The target was a lytic transglycosylase domain-containing protein from an Alphaproteobacteria bacterium.

Target sequence: MPAKTLLTCLLLAAQTYNVPPVLLAGIYKAEGGRVGQEVANSNGTYDLGPMQINTIWVPVVAKKWGVTSTKARKAVRDDACTNVSVAAWILRNHLSETESLARALSYYHSRTPSYGQQYQMRVIGILRSNGLLKTER

Starting nanobody, numbered sequentially along the chain: QVQLQESGGGLVQPGGSLRLSCAASGSTFSIFAMGWYRQVPGKERELVATILDSGRTLFADSARGRFTISRGNAKNTVYLQMNNLKPEDTAVYYCWSILDSDFFVETWGQGTQVTVSS

Here is the predicted structure of the unmutated complex.
């Protein structure tokens, strides 16, 4: 189970950016990252922290915050609530773009359809196996 | 299984105040967060305020500065104090809770009507 500090960050970020909190929890479970973690990818990027924020977002976040990319990267990697808040913001951008939870989840991982769809199915599978997704009636 | 019961809604004039209460009951449970959403007919529910078991709070912009949220001593009751009410605050107010789990298991109350009109 994630620490209560991280759960607090997830819930508040989800509410701040109006994204489903269960979805952020699913992403966190699928990613399994830790504060301070950097995971190298084959394309020369890294995934940062608990929500595994890809470094492609660092320049965007740095511009948004008015700080250097170095400072933005450190904050995203090393501060749990900052990491989770950026993840929720990214997901909100994808939700606004696609108007679809499934496609937003895909885009969170990759705009390449096969990789994104595999990820989306993985997150959905995690939520289903824990009884968190129901057929609408 | 947690059940939520709201009370305190009603009719109030603009500028007035209301205090909503929500009591959680049921078998053994551990609550991570409680709070309030509201819904105007034809629109989606929107967050009003949340309070965590730690006492940390979050407010929607429309509520910030006018509303306060608190928990009772037993932490199974939450209160929403609404001051300086405006006609646009008219809505059904739903108590909402999250159980202490990895996956934010949600529970919703049945709602209480708040009407602000002259």
């Amino acid at each position: 189970m994630p620490a209560k500090t991280l759960l607090t960050c997830l819930l508040l970020a989800a509410q701040t950016y109006n994204v489903p909190p269960v979805l952020l929890a699913g992403i966190y479970k699928a990613e399994g990252g830790r504060v301070g973690q950097e995971v190298a990818n084959s394309n020369g990027t890294y995934d940062l922290g608990p929500m595994q924020i890809n470094t492609i977002w660092v320049p965007v976040v740095a511009k948004k915050w008015g700080v250097t990319s170095t400072k933005a990267r450190k904050a995203v990697r090393d501060d749990a609530c900052t990491n989770v808040s950026v993840a929720a913001w990214i997901l909100r951008n994808h939700l606004s773009e696609t108007e679809s939870l499934a496609r937003a989840l895909s885009y969170y991982h990759s705009r390449t359809p096969s990789y994104g769809q595999q990820y989306q199915m993985r997150v959905i599978g995690i939520l289903r196996s824990n009884g968190l997704l129901k057929t609408e009636r | 299984q947690v059940q939520l019961q709201e009370s305190g809604g009603g009719l109030v004039q603009p500028g007035g105040s209301l205090r909503l209460s929500c009591a959680a009951s049921g078998s053994t449970f551990s609550i991570f967060a409680m709070g309030w959403y509201r819904q105007v007919p034809g629109k989606e529910r929107e967050l009003v305020a949340t309070i965590l078991d730690s006492g940390r709070t979050l407010f929607a912009d429309s509520a910030r500065g006018r509303f306060t949220i608190s928990r009772g001593n037993a932490k199974n009751t939450v209160y929403l104090q609404m001051n300086n009410l405006k006609p646009e605050d008219t809505a059904v107010y739903y108590c909402w809770s999250i159980l202490d789990s990895d996956f934010f298991v949600e529970t919703w109350g049945q709602g209480t009507q708040v009407t602000v009109s002259s």

All structures and binding effects here were computed, and only experiments could confirm them.

The first trial was D53W+F103Y. The binder's D53, in CDR2, had formed a salt bridge with target K4, while F103, in CDR3, lay against target A25, K29, I126, L127, N130 and L132. The pair left the predicted hold looser than the starting design's. W53 found no steady partner, and Y103 lost A25 but hydrogen-bonded to N130. Losing the salt bridge may have outweighed that new bond.

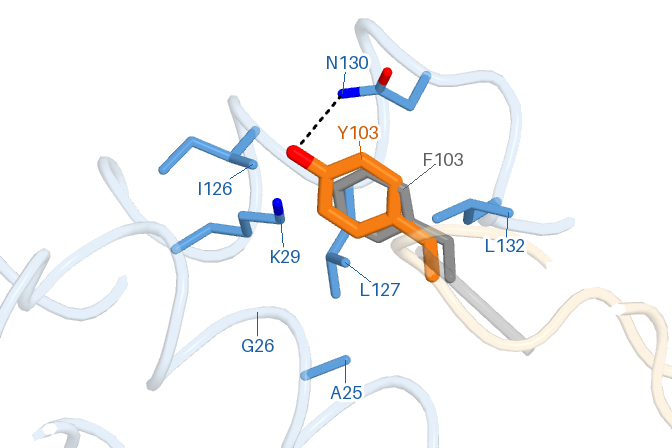
F103Y near target K29, N130 and L132, with the old side chain gray, the new one orange and target residues blue. The close-ups each come from a single predicted structure, whose polar contacts are dashed; a bond that most other predictions lack is treated as absent in the text.

Next came F32Y+L58I. In CDR1, F32 had rested on the target's helical L7, T8 and L11, and in CDR2, L58 on its L12 and Q15. The computed outcome was a steep decline. The variant could not be placed reliably, so any explanation was tentative: an added hydroxyl or a shifted methyl branch may have fitted this leucine-rich surface poorly.

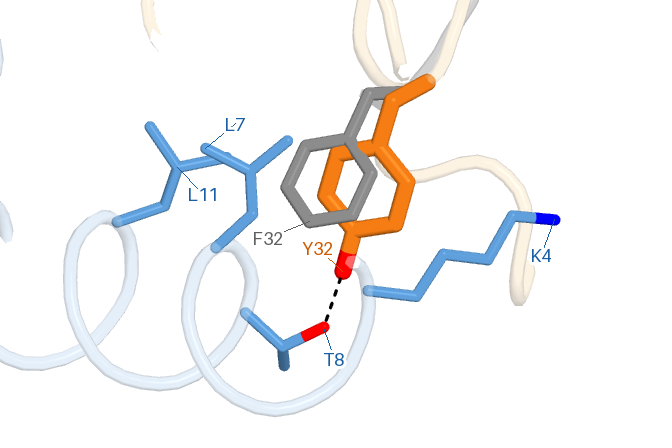
F32Y beside target K4, L7, T8 and L11.

D53R+L58I reversed the charge facing target K4 and again altered the leucine on target L12 and Q15. The prediction was for sharply reduced binding. No dependable complex emerged. Arginine could have repelled the lysine, though L58I, shared with the previous trial, was also suspect.

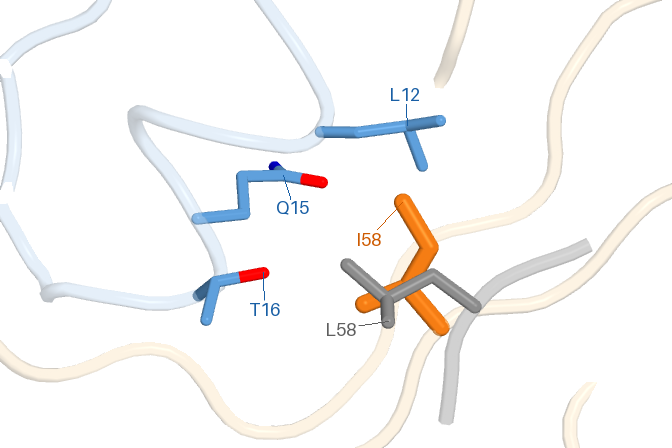
L58I beside target L12, Q15 and T16.

F29S+V105I changed a CDR1 residue with no steady target contact and a CDR3 residue that grazed target L132. For predicted binding, the pair was roughly neutral, and the starting design remained the incumbent. I105 settled against L132, while binder F32 reached target K4 and binder I98 reached target P21. Extra contacts evidently did not guarantee a gain.

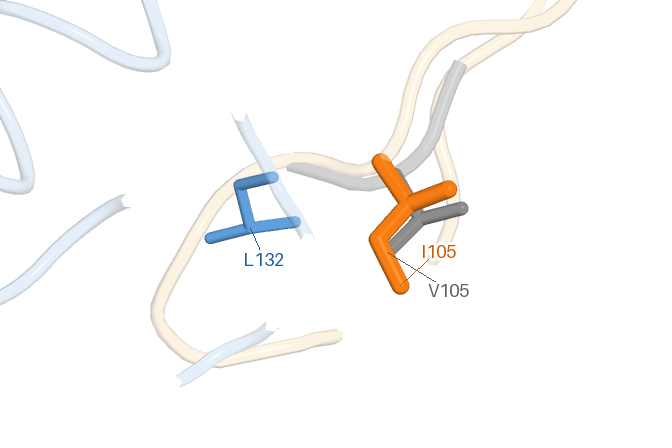
V105I beside target L132.

D53E+W96D lengthened the acid paired with target K4 and replaced a CDR3 tryptophan lying on target L11. With both present, the modelled hold loosened. E53 kept the salt bridge, but D96 made no lasting contact, and binder T50 lost its hydrogen bond to target Q15. Although binder I98 picked up L11, trading a large ring for a charge near that leucine was the likelier cost.

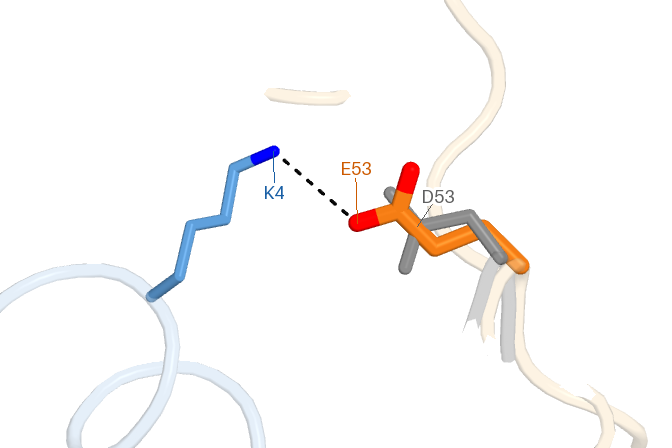
D53E beside target K4.

In R56N+D100K, the old CDR2 arginine had leaned on target L12, and the CDR3 aspartate had formed a salt bridge with target K4. The mutations left the predicted hold far looser than the incumbent's. The binder's position became uncertain, perhaps because lysine repelled lysine and asparagine lacked arginine's long aliphatic stem.

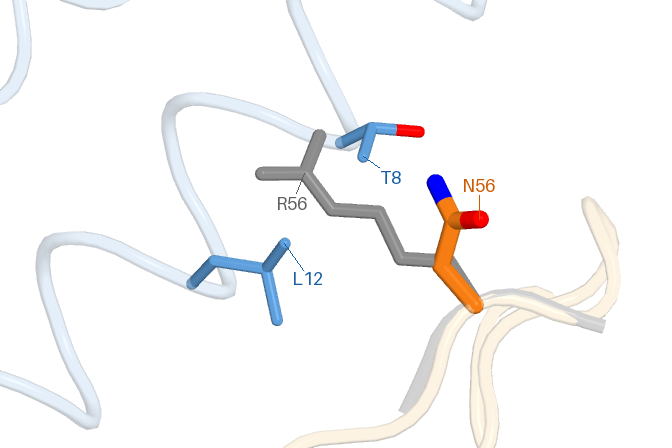
R56N, laid onto the earlier design's pose, near target T8 and L12.

F32A+V105F removed the ring covering target L7, T8 and L11 and enlarged the valine at the edge of target L132. The result was a large decline in computed binding. No trustworthy arrangement was found; plausibly, alanine left the hydrophobic patch bare, or the new phenylalanine crowded CDR3.

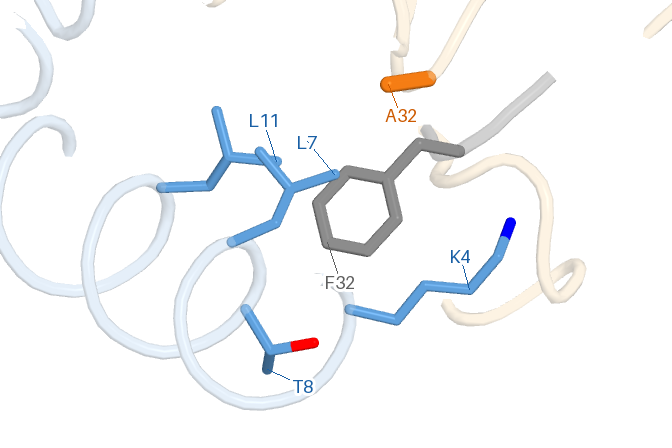
F32A beside target K4, L7, T8 and L11.

F104S+E106Q altered CDR3, where F104 had nestled among target L7, L10, L11, P21 and A25, and E106 had brushed target P21. The prediction was for enhanced binding, and this became the incumbent. S104 only skimmed target K29 and N130, and Q106 target G131 and L132, but the binder shifted. Its framework E44 gained a salt bridge with target R92, its R45 a backbone hydrogen bond to target N18, and its F32 a contact with target K4, while its T50 left target Q15. The benefit probably came from this reseating.

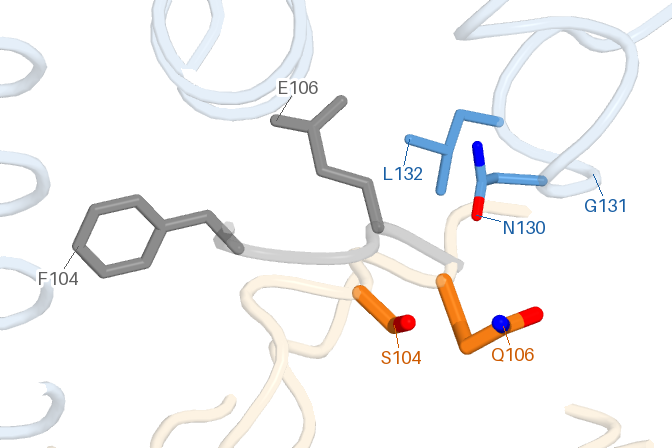
F104S+E106Q near target N130, G131 and L132, with the old binder laid onto the new pose.

F32I+F103I exchanged aromatic rings for branched side chains. In the shifted complex, F32 had touched target K4, L7 and L11, and F103 target L6, L7, Y28 and K29. As far as modelled binding went, the pair was strongly detrimental. There was no reliable structure to inspect, but hydrophobicity alone seemed insufficient at one or both positions.

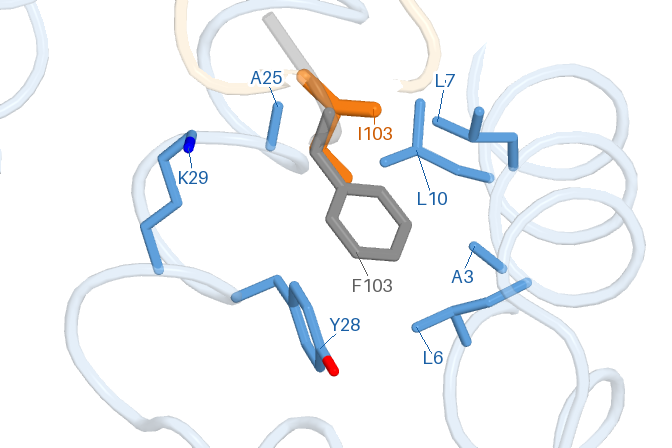
F103I, laid onto the earlier design's pose, near target L6, L7, Y28 and K29.

I98V+S101D trimmed a CDR3 residue resting on target L11 and put a charge on one that lightly met target A3 and L7. With these in place, the predicted hold tightened, and both were carried forward. V98 lay against L7, and D101 had no steady partner. Nearby, binder D100 pressed against target K4 and binder D102 gained a salt bridge with target K29, suggesting that the loop had adjusted to present its acids to the lysines.

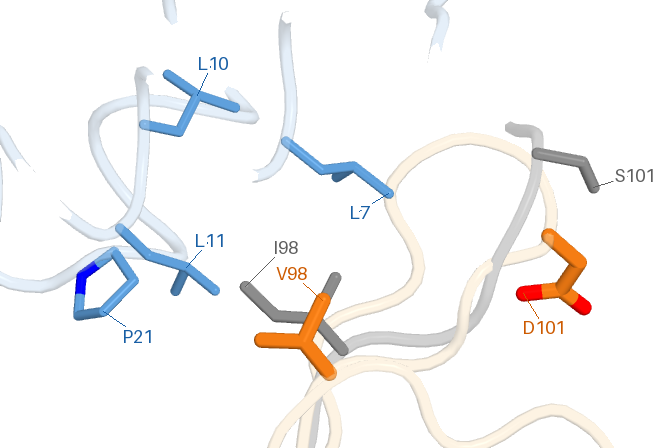
I98V+S101D near target L7, L10, L11 and P21.

R56L+F59Q changed CDR2, where R56 had lain along target L12 and F59 had scarcely reached target Q15. It left the expected hold much looser than the incumbent's. The complex could not be modelled with confidence. The old contacts did not explain this, since leucine should suit a leucine neighbor and F59 was peripheral.

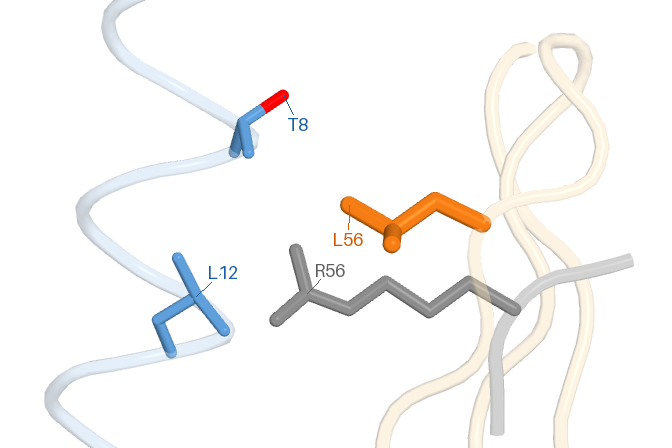
R56L beside target T8 and L12.

F32L+R56Y replaced the ring on target K4, L7, T8 and L11 and the arginine on target L12. The outcome was a severe fall in predicted binding. The binder had no well-defined placement; leucine may have lacked the ring's flat reach, or tyrosine the arginine's flexibility and charge.

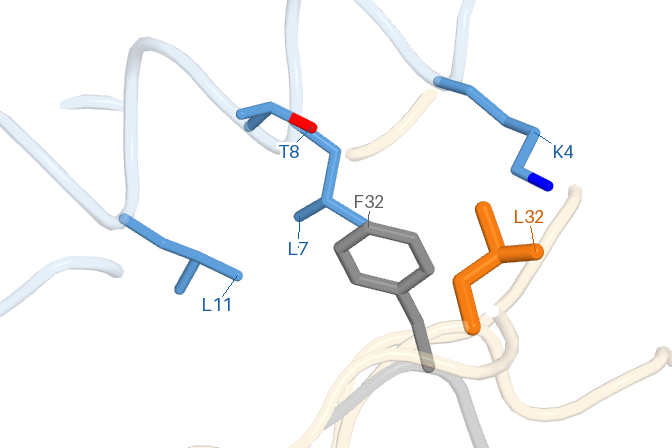
F32L beside target K4, L7, T8 and L11.

F103E+Q106W returned to CDR3. F103 had contacted target L6, L7, L10, A25 and Y28, whereas Q106 had no steady partner. The prediction was for stronger binding, making this the incumbent. E103 only grazed target K29, N130 and L132, but W106 spread across target L7, L11, P21, V22 and L132, and framework W108 joined it on V22 and L132. The binder's D102 lost its salt bridge and its V105 left V22. Tryptophan's broad hydrophobic coverage probably repaid those losses, although neither mutation was tested alone.

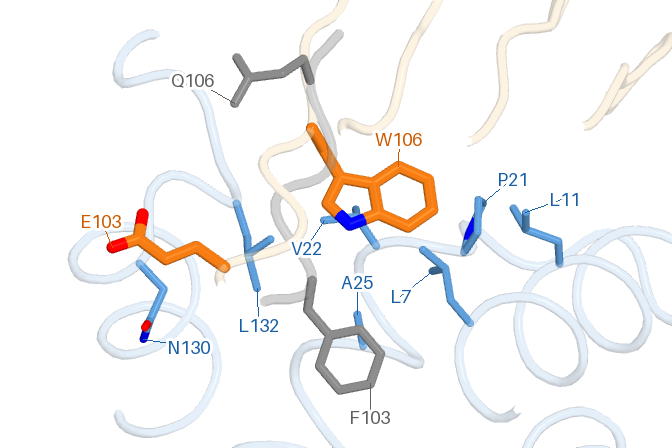
F103E+Q106W near target L7, L11, P21, V22 and L132, with the old binder laid onto the new pose.

F59W+W96F enlarged the ring brushing target Q15 and shrank the one lying on target L11. In terms of computed binding, the exchange was detrimental. W59 still hardly met Q15, and F96 now only skimmed L11. As with the earlier aspartate, position 96 seemed to miss tryptophan's reach.

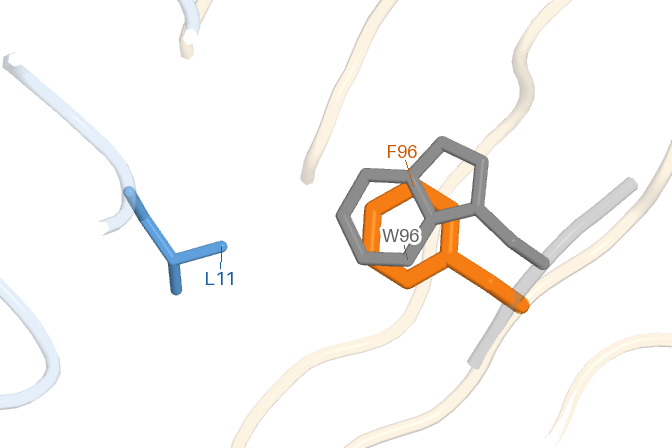
W96F beside target L11.

F32I+D100Y altered the ring on target K4, L7 and L11 and the acid paired with K4. With both present, the modelled hold loosened greatly. I32 kept K4 and L7, and Y100 touched K4 without a salt bridge. Binder positions 32, 58 and 96 all lost L11, and W108 lost target V22. Binder T50 gained hydrogen bonds to target Q15 and binder L52 met target L12, but these apparently could not offset uncovering L11 and removing the charge pair.

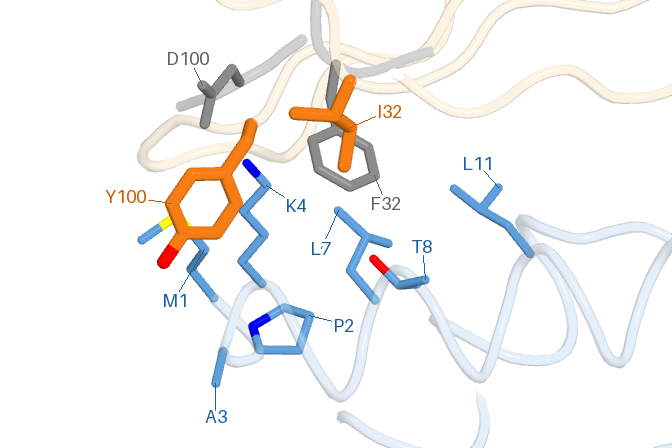
F32I+D100Y near target K4, L7, T8 and L11.

F32A+L58M changed that same ring along with the leucine on target L11, L12 and Q15. The outcome was a decline in expected binding. M58 kept the leucine's partners, whereas A32 merely brushed target L7, pointing to the missing ring as the likelier cause.

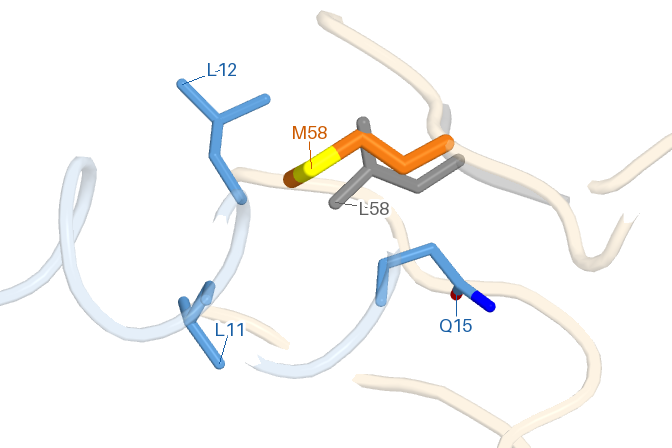
L58M beside target L11, L12 and Q15.

S104F+W106E restored phenylalanine where serine had lightly touched target L7 and L132, and replaced the tryptophan spanning target L7, L11, P21, V22 and L132. The prediction was for greatly reduced binding. No credible complex resulted. Glutamate probably suited that nonpolar patch poorly, and F104 may have conflicted with the shifted seating.

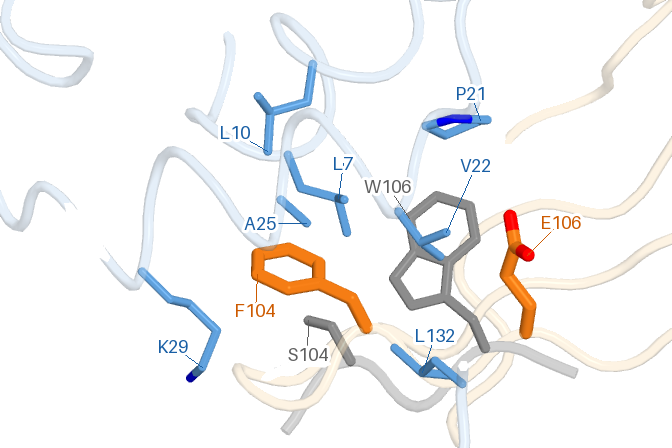
S104F+W106E near target L7, P21, V22 and L132.

The best design overall carried I98V+S101D+F103E+F104S+E106W, with position 106 having passed through glutamine. It was predicted to bind far better than the start, through a confidently modelled interface.

Final sequence: QVQLQESGGGLVQPGGSLRLSCAASGSTFSIFAMGWYRQVPGKERELVATILDSGRTLFADSARGRFTISRGNAKNTVYLQMNNLKPEDTAVYYCWSVLDDDESVWTWGQGTQVTVSS

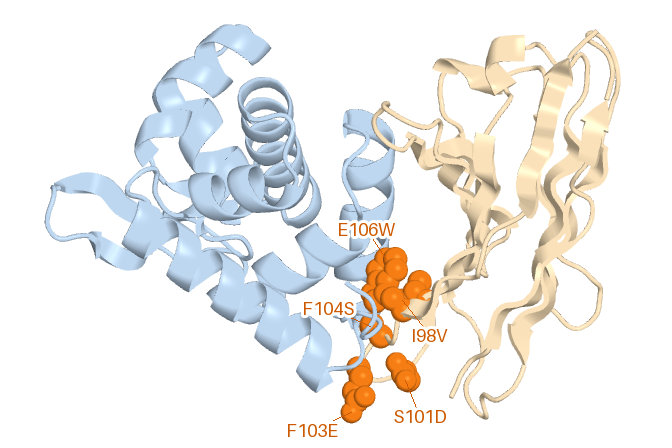
The whole final complex, with the target pale blue, the binder pale orange and side chains that differ from the start as orange spheres.

The predictions favored a binder that covered the target's hydrophobic surface around L7, L11, P21, V22 and L132 with large rings: phenylalanine at 32 and tryptophans at 96, 106 and 108. The binder's V98, L47 and L58 added aliphatic packing, and its R56 lay along target L12. Polar anchors completed the interface, with binder acids D100 and E44 paired to target K4 and R92, and backbone hydrogen bonds linking binder R45 and L47 to the target's Q15 and N18 region. Positions 103 and 104 could be polar in this arrangement.

The predictions disfavored variants that replaced F32 or R56, shrank W96, removed the acid at 100, put isoleucine at 58, or placed an acid at 96 or 106. Because mutations always came in pairs, each of these preferences remained an inference, best supported for F32, where every replacement accompanied weaker predicted binding.